Student: The target is the bacterial ribosomal silencing factor RsfS: MTSLELAQKAAAILDNKKADELKVLGIRELSVLADYFVLATGTSSTHVKALADELEFQLKETGTMPDHVEGYRSNSWILLDYGHVVIHVFTAEARRFYDLDRLWQDAENIELNFLSKAE

The starting antibody Fv is: VH: EVQLVQSGAEVKKPGESLKISCKGSGYTFEDFQIGWVRQMPGKGLEWMGIIDPSDSFIRYSPSFQGQVTISADKSITTAYLQWSSLKASDTAMYYCARFPFTIRQAGPLLWGQGTLVTVSS VL: DIVMTQTPLSSPVTLGQPASISCRSSQSLFKLETTSRLSWLQQRPGQPPRLLIYEASNRASGVPDRFSGSGAGTDFTLKISRVEAEDVGVYYCMQNLGLPITFGGGTKVEIK

Backbone model:
């Protein structure tokens, strides 16, 4: 599975579980840190945890394991590091406070391929 | 053993072409990026560019864009640095280094031994 | 480009005495607001560079504890608590947050 395919799959899982403000950012032209960031917002800390748990579960079923995870104690910002793809799930308050959208504003917004089939 | 082994020293004349190699072993080659670093005699380190061997995506330093070609052949776990027409100012030591993809990983932990390139008449 | 400014250019040190090297970046090196993408490299005479410190303060495997890194954001320091003969060489700071990857100009540590 390519890094783009992983980012799109992660975004699709999060969309299916009703995450808000989904973005996939192309990072590889700006940094060696990752190829893509996936950003999502949950409606509560409970929803943030549910989103991250479902993501880990479904990716694990395909043999994809994270290198590192953070944030499960507070569930205000959960980071799932899959190497080439880093997934960030926030509460709305955390999303605005940490402001990764602004920090990485020069990154390409990748079109979400599953939205054409949402209907 | 996990290592990067570079090709041997080269003595060339201006205008000649050259391709030097960096072979990775003891690890899954396409899981890491390979970067190239130049060190001119008595000078510091200069990043030239980096390649992801999994899809051959390359990013060059602006100073080296159009001056060299970076490539990789994952079937033989080897990265390359190539000049079509060498200049005397290309005389330097050239290192390859392995960069991790994870945001929690160390910097370039693994370095090749270096390839000395001498360009003179 | 993120410019890395290193001082001093040369640090002659008496054996057993401390050395301190400074690195300043033109932009913050915080990757996710918590840790900095700053590394310290050692290059002994005639050898390739060697990673000493990553993420500003973490020693790489096999690096003696007399080496320590500190700082965050834009200002970073490498300290050698007791300089030994084997510590002679050039030390570089390096950032790998943004492309192009950039290095400090180097600090030569030598025994006086």
């Amino acid at each position: 599975m390519t890094s783009l395919e992983l980012a799109q799959k992660a975004a699709a899982i999060l969309d299916n579980k009703k995450a808000d403000e989904l973005k996939v950012l192309g990072i590889r032209e700006l940094s060696v840190l990752a190829d893509y960031f996936v950003l999502a917002t949950g409606t509560s800390s409970t929803h943030v945890k549910a989103l991250a748990d479902e993501l880990e579960f479904q990716l694990k079923e395909t043999g994809t394991m994270p290198d590192h995870v953070e944030g499960y104690r507070s569930n205000s910002w959960i980071l799932l590091d899959y190497g080439h793809v880093v997934i960030h799930v926030f509460t709305a308050e955390a999303r605005r406070f940490y402001d990764l959208d602004r920090l990485w504003q020069d990154a390409e917004n990748i079109e979400l391929n599953f939205l054409s089939k949402a209907e | 053993e996990v290592q990067l082994v570079q090709s041997g020293a080269e003595v060339k004349k201006p205008g000649e072409s050259l391709k030097i190699s960096c072979k990775g072993s003891g690890y899954t080659f396409e899981d890491f990026q390979i970067g190239w670093v130049r060190q001119m005699p008595g000078k510091g380190l200069e990043w030239m560019g980096i390649i992801d061997p999994s899809d051959s995506f390359i990013r060059y330093s602006p100073s080296f864009q159009g001056q060299v070609t970076i490539s990789a052949d994952k079937s033989i776990t080897t990265a390359y640095l190539q000049w079509s027409s060498l200049k005397a100012s290309d005389t330097a030591m050239y290192y390859c280094a392995r960069f991790p993809f994870t945001i929690r990983q160390a910097g370039p932990l693994l370095w090749g031994q270096g390839t000395l390139v001498t360009v003179s008449s | 480009d993120i410019v890395m400014t290193q001082t001093p250019l040369s640090s002659p040190v008496t054996l057993g005495q401390p050395a301190s090297i400074s690195c300043r970046s033109s932009q913050s090196l915080f990757k996710l607001e918590t840790t900095s993408r700053l590394s310290w490299l050692q290059q002994r005479p005639g050898q390739p560079p060697r990673l000493l410190i990553y993420e500003a303060s973490n020693r790489a495997s096999g690096v003696p504890d007399r080496f320590s890194g500190s700082g965050a954001g834009t200002d970073f320091t490498l300290k050698i608590s007791r300089v030994e003969a084997e510590d002679v060489g050039v030390y570089y700071c390096m950032q790998n947050l943004g492309l192009p990857i950039t290095f400090g100009g180097g600090t030569k540590v030598e025994i006086k």

Tutor: All structures and binding effects here are computed predictions, not measurements.

Student: Numbering sequentially along each chain, what comes of proline in place of heavy Ile103 in CDR-H3, with leucine in place of light Lys31 in CDR-L1?

Tutor: The pair ranks about the same, so the start remains the reference, the best design so far, on which each round builds. Proline keeps target Asp81 and Val86 but loses Leu33 and Leu79. The new leucine picks up target Leu79, perhaps compensating.

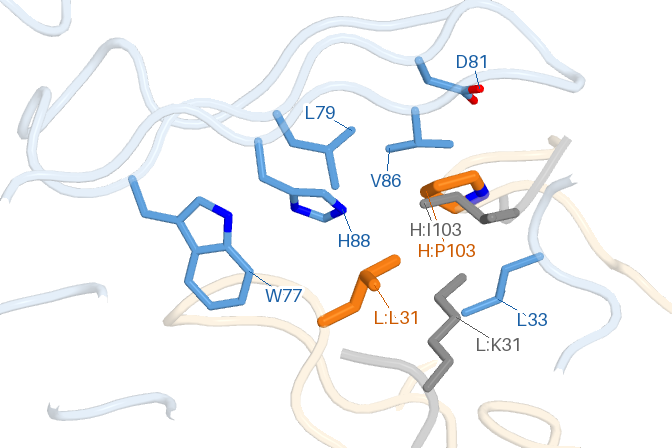
Heavy Pro103 and light Leu31 near target Leu79, Asp81 and Val86, with old side chains gray, new ones orange and target residues blue. Each close-up shows one of several predicted models, with close polar atoms joined by dashes; a bond that most other predictions lack is treated as absent in the text.

Student: And leucine in place of light Lys31 with lysine in place of light Gly98, in CDR-L3?

Tutor: This is predicted to bind far better and becomes the reference. Glycine only grazes target Leu30, whereas lysine lies against the target's helical Leu103 and Trp104 and hydrogen-bonds to the Leu103 backbone. Leucine settles against target Leu33. Lysine's reach probably helps, though this round isolates neither substitution.

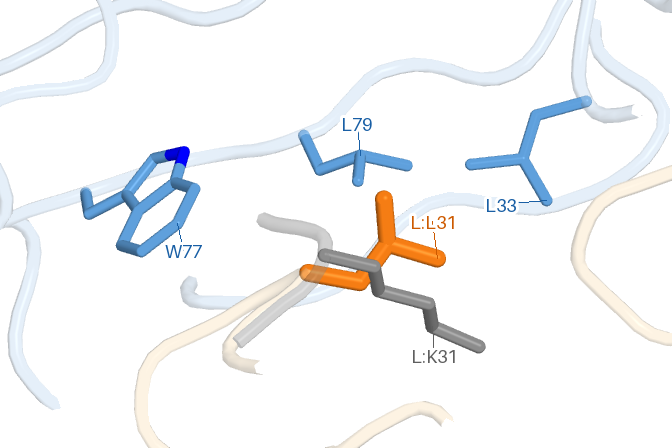
Leucine in place of light Lys31 near target Leu33, Trp77 and Leu79, with the old binder overlaid on the new pose.

Student: What about asparagine in place of heavy Asp55, in CDR-H2, and lysine in place of light Leu32, in CDR-L1?

Tutor: That ranks worse. Lysine gains a salt bridge to target Glu70 but leaves Leu79, and heavy positions 52 and 55 both lose their bridges to target Arg28. The losses seem to outweigh the gain.

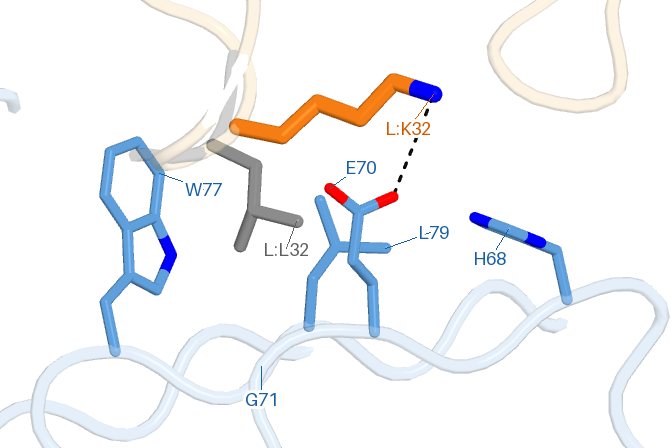
Lysine in place of light Leu32 near target Glu70 and Leu79.

Student: Aspartate in place of light Lys98?

Tutor: Predicted binding is far worse. The hydrogen bond and packing with target Leu103 vanish, and Trp104 is scarcely reached. A likely reason is that aspartate's short, negative side chain cannot donate that bond.

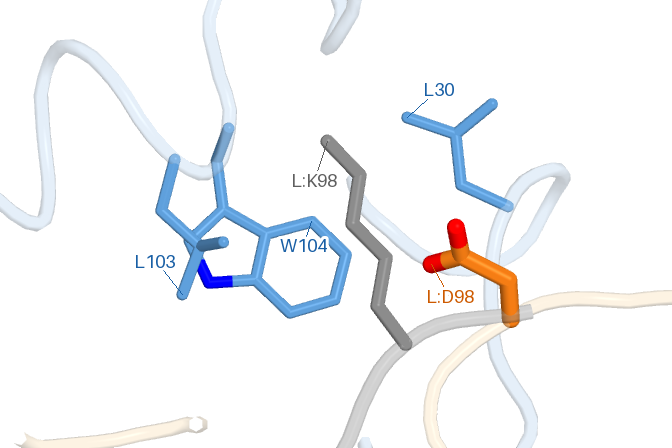
Aspartate in place of light Lys98 near target Leu103 and Trp104.

Student: How does serine in place of heavy Phe101, in CDR-H3, fare?

Tutor: It ranks better and is carried forward. Phenylalanine rests on target His84, while serine meets Val32 instead. The loop may fit more easily without the ring, but the contacts offer no clear explanation.

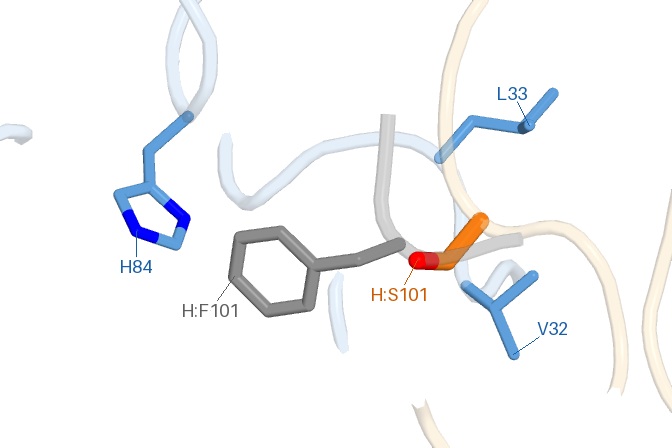
Serine in place of heavy Phe101 near target Val32 and His84.

Student: Tyrosine in place of heavy Asp52, in CDR-H2?

Tutor: It is predicted to bind far worse. Tyrosine leans on target Arg28 and hydrogen-bonds to the Ser31 backbone, but the salt bridge to Arg28 is gone, as is some packing on target Val32. A neutral ring apparently cannot replace the charge.

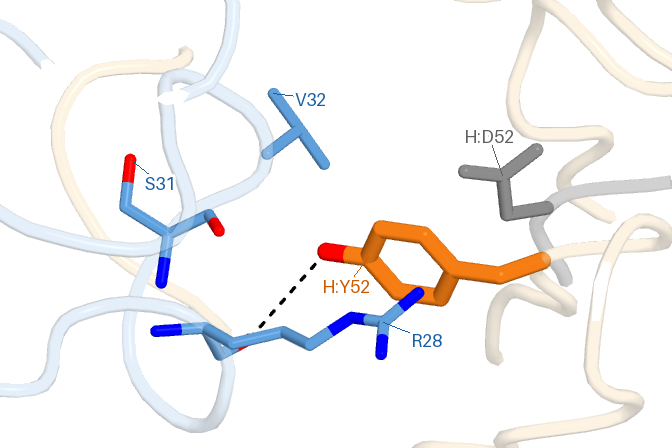
Tyrosine in place of heavy Asp52 near target Arg28 and Ser31.

Student: And phenylalanine in place of heavy Gln33, in CDR-H1?

Tutor: The design ranks worse. Either residue touches target Val32, but heavy Arg59, Ser101 and Ile103 each lose some packing, suggesting that the ring disturbs its surroundings.

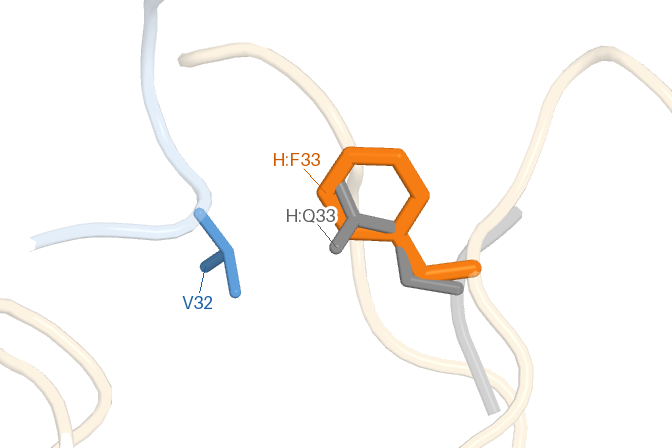
Phenylalanine in place of heavy Gln33 near target Val32.

Student: What of tryptophan in place of heavy Asp55, plus arginine in place of light Glu33 in CDR-L1?

Tutor: Together they rank far worse. Tryptophan touches target Arg28 without pairing with its charge, and arginine exchanges target Ser74 and Tyr98 for Trp77. The pose shifts, and heavy Ile103 leaves target Leu79 and Asp81. Either substitution could be responsible.

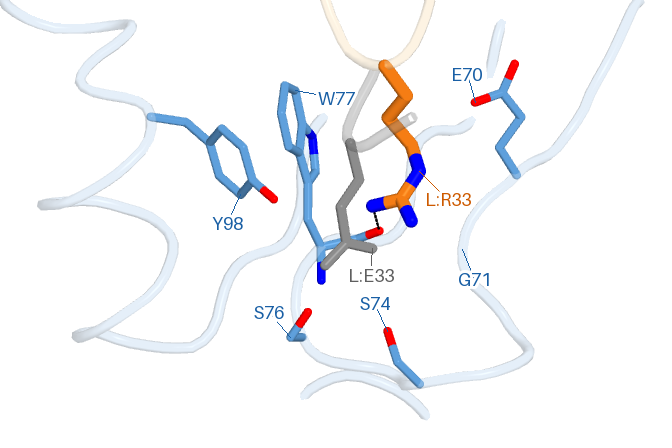
Arginine in place of light Glu33 near target Ser74, Trp77 and Tyr98.

Student: Serine in place of light Thr34, in the same loop?

Tutor: The ranking hardly moves, and the reference stands. Threonine has no lasting contact here and serine only brushes target Glu70, so the missing methyl seems unimportant.

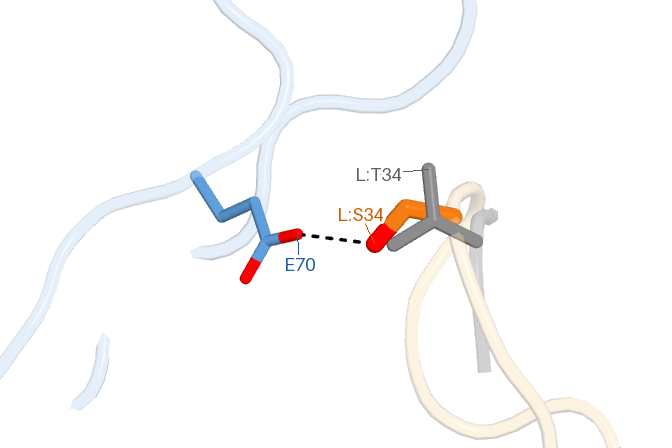
Serine in place of light Thr34 near target Glu70.

Student: How about serine in place of both heavy Pro108, in CDR-H3, and light Leu32?

Tutor: Binding is predicted to be better, and both enter the reference. Light Ser32 keeps leucine's contacts with target Glu70 and Leu79 and adds a hydrogen bond to Glu70, as does light Thr34. Hydroxyls plausibly suit that carboxylate. Heavy position 108 has no stable contact before or after, but could act through loop shape.

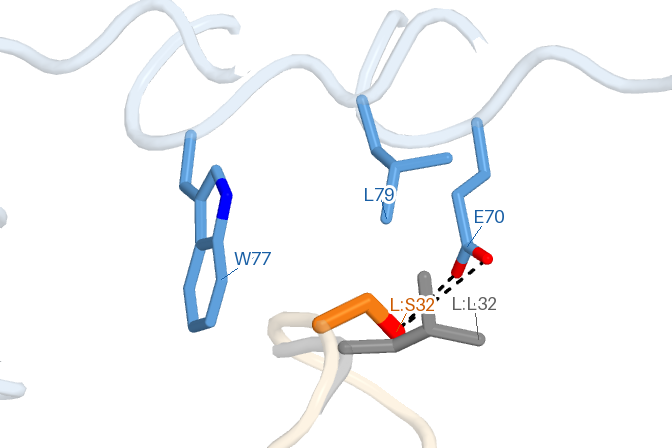
Serine in place of light Leu32 near target Glu70 and Leu79.

Student: Methionine in place of light Phe30, in CDR-L1, with lysine in place of light Leu97, in CDR-L3?

Tutor: They rank roughly level with the reference and are not kept. Methionine holds target Tyr98 but loses Trp77. Lysine preserves the packing on target Trp104 and the hydrogen bond to Ser31, which uses the binder's backbone and so may tolerate different side chains.

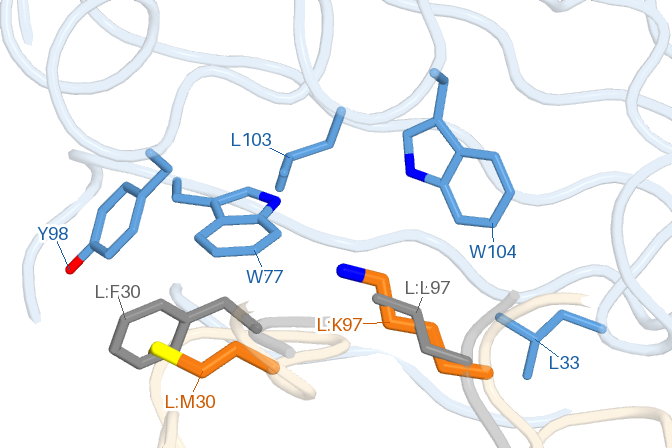
Light Met30 and Lys97 near target Trp77, Tyr98 and Trp104.

Student: Tryptophan in place of heavy Phe57, in CDR-H2, and methionine in place of light Ser32?

Tutor: This pair is predicted to bind worse. Either ring covers target Arg28 and Glu29. Methionine adds contact with target Trp77, but light positions 32 and 34 stop hydrogen-bonding to target Glu70, which is the likelier cost.

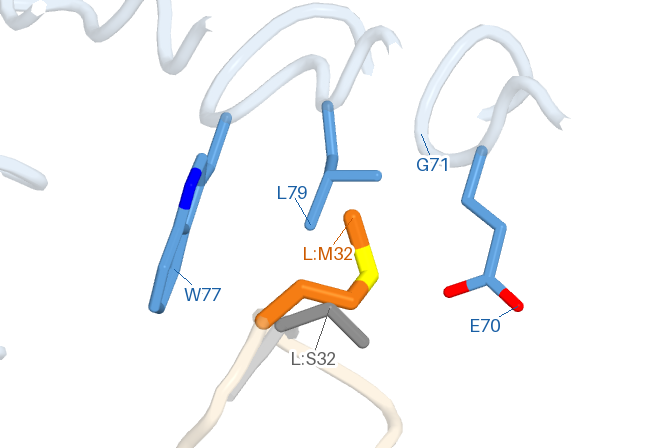
Methionine in place of light Ser32 near target Glu70 and Trp77.

Student: What does histidine in place of light Phe30 do?

Tutor: It ranks about the same, so phenylalanine stays. Both rings lie against target Trp77 and Tyr98, which seem to accept a more polar partner.

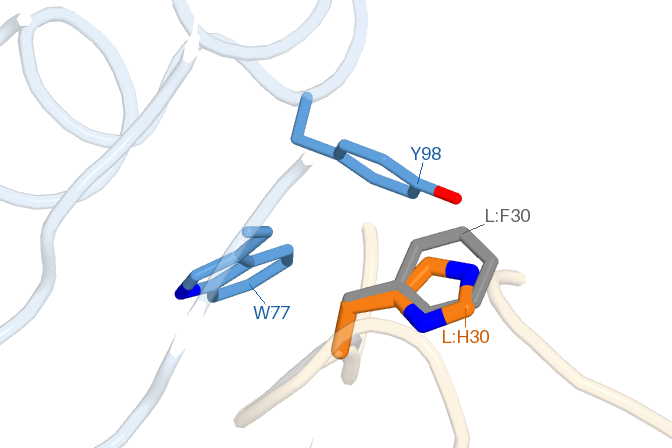
Histidine in place of light Phe30 near target Trp77 and Tyr98.

Student: Within CDR-L1, tyrosine in place of light Ser28 and tryptophan in place of light Leu31?

Tutor: Predicted binding is essentially unchanged, and neither is kept. Tyrosine, like serine, only skims the target. Tryptophan reaches beyond target Leu33 to Phe37, Leu79 and Val86, but heavy Ile103 loses target Asp81 and Val86, and light Leu97 loses its hydrogen bond. Gains and losses may cancel.

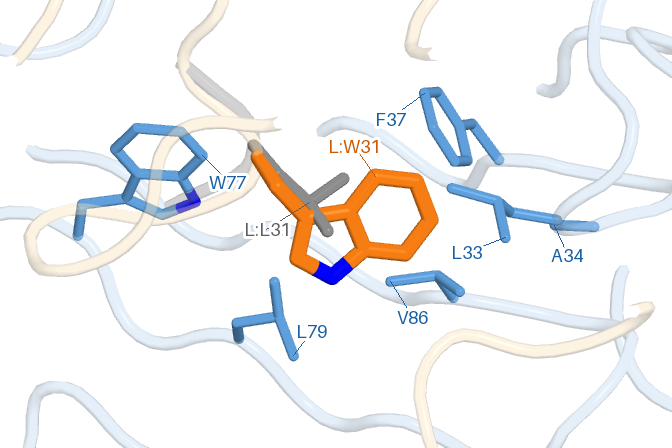
Tryptophan in place of light Leu31 near target Leu33, Phe37 and Val86.

Student: Leucine in place of heavy Ser101?

Tutor: It ranks on a par with serine, which stays. Both make only glancing contact with target Val32 and Leu33, so the added hydrophobic surface seems to go unused.

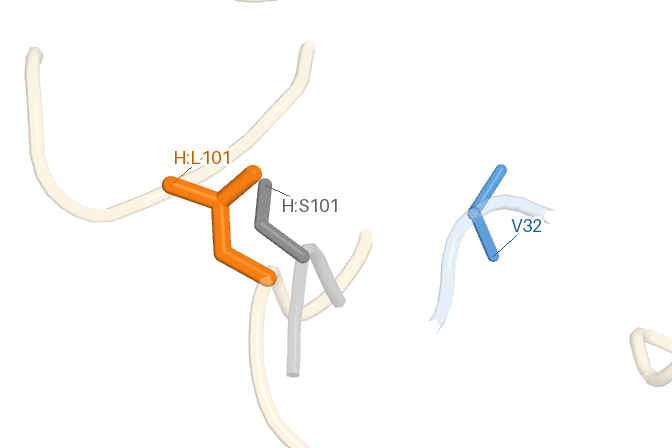
Leucine in place of heavy Ser101 near target Val32.

Student: And phenylalanine in place of light Ser32, with glycine in place of light Lys98?

Tutor: That ranks far worse. Phenylalanine adds contact with target Gly71 and Trp77, but the hydrogen bonds to Glu70 disappear. Glycine gives up target Leu103 and Trp104. Both losses echo earlier rounds, though their shares cannot be separated.

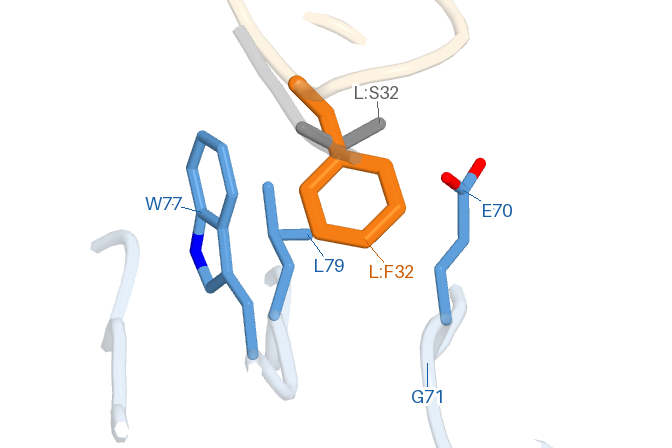
Phenylalanine in place of light Ser32 near target Glu70 and Trp77.

Student: Which design ranks best overall?

Tutor: The one with heavy Ser101 and Ser108 and light Leu31, Ser32 and Lys98. It is predicted to bind far better than the start, with a confidently modelled interface: VH: EVQLVQSGAEVKKPGESLKISCKGSGYTFEDFQIGWVRQMPGKGLEWMGIIDPSDSFIRYSPSFQGQVTISADKSITTAYLQWSSLKASDTAMYYCARFPSTIRQAGSLLWGQGTLVTVSS VL: DIVMTQTPLSSPVTLGQPASISCRSSQSLFLSETTSRLSWLQQRPGQPPRLLIYEASNRASGVPDRFSGSGAGTDFTLKISRVEAEDVGVYYCMQNLKLPITFGGGTKVEIK

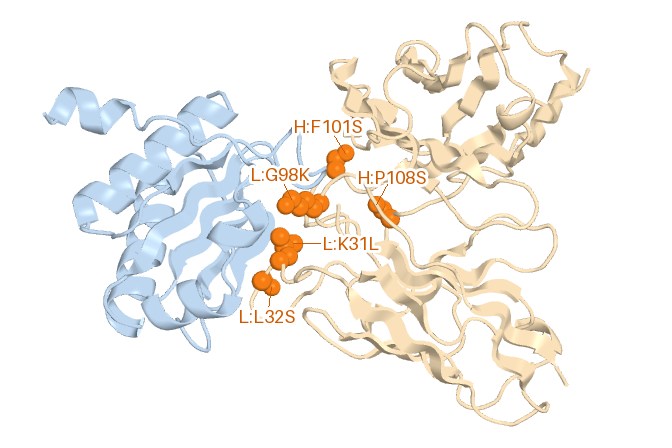
The final complex, with the target pale blue, the binder pale orange and side chains that differ from the start as orange spheres.

Student: So what does this target want from a binder?

Tutor: On the heavy chain, the predictions favor aspartates at 52 and 55 to pair with target Arg28, with an aromatic residue at 57 alongside. Gln33 and Ile50 of that chain cover target Val32, and heavy 101 does better with serine or leucine than with phenylalanine.

On the light chain, they favor a long hydrogen-bond donor, lysine, at 98 against target Leu103 and Trp104, and a small hydroxyl at 32 for target Glu70, although the evidence for 32 comes from paired substitutions. A hydrophobic residue at light 31 meets target Leu33, while the backbones of light 97 and 99 hold target Ser31 and Leu30.

They argue against removing the acids facing target Arg28, putting aspartate or glycine at light 98, or placing a bulky ring at heavy 33. Extra packing does not appear to repay lost salt bridges or hydrogen bonds at this site.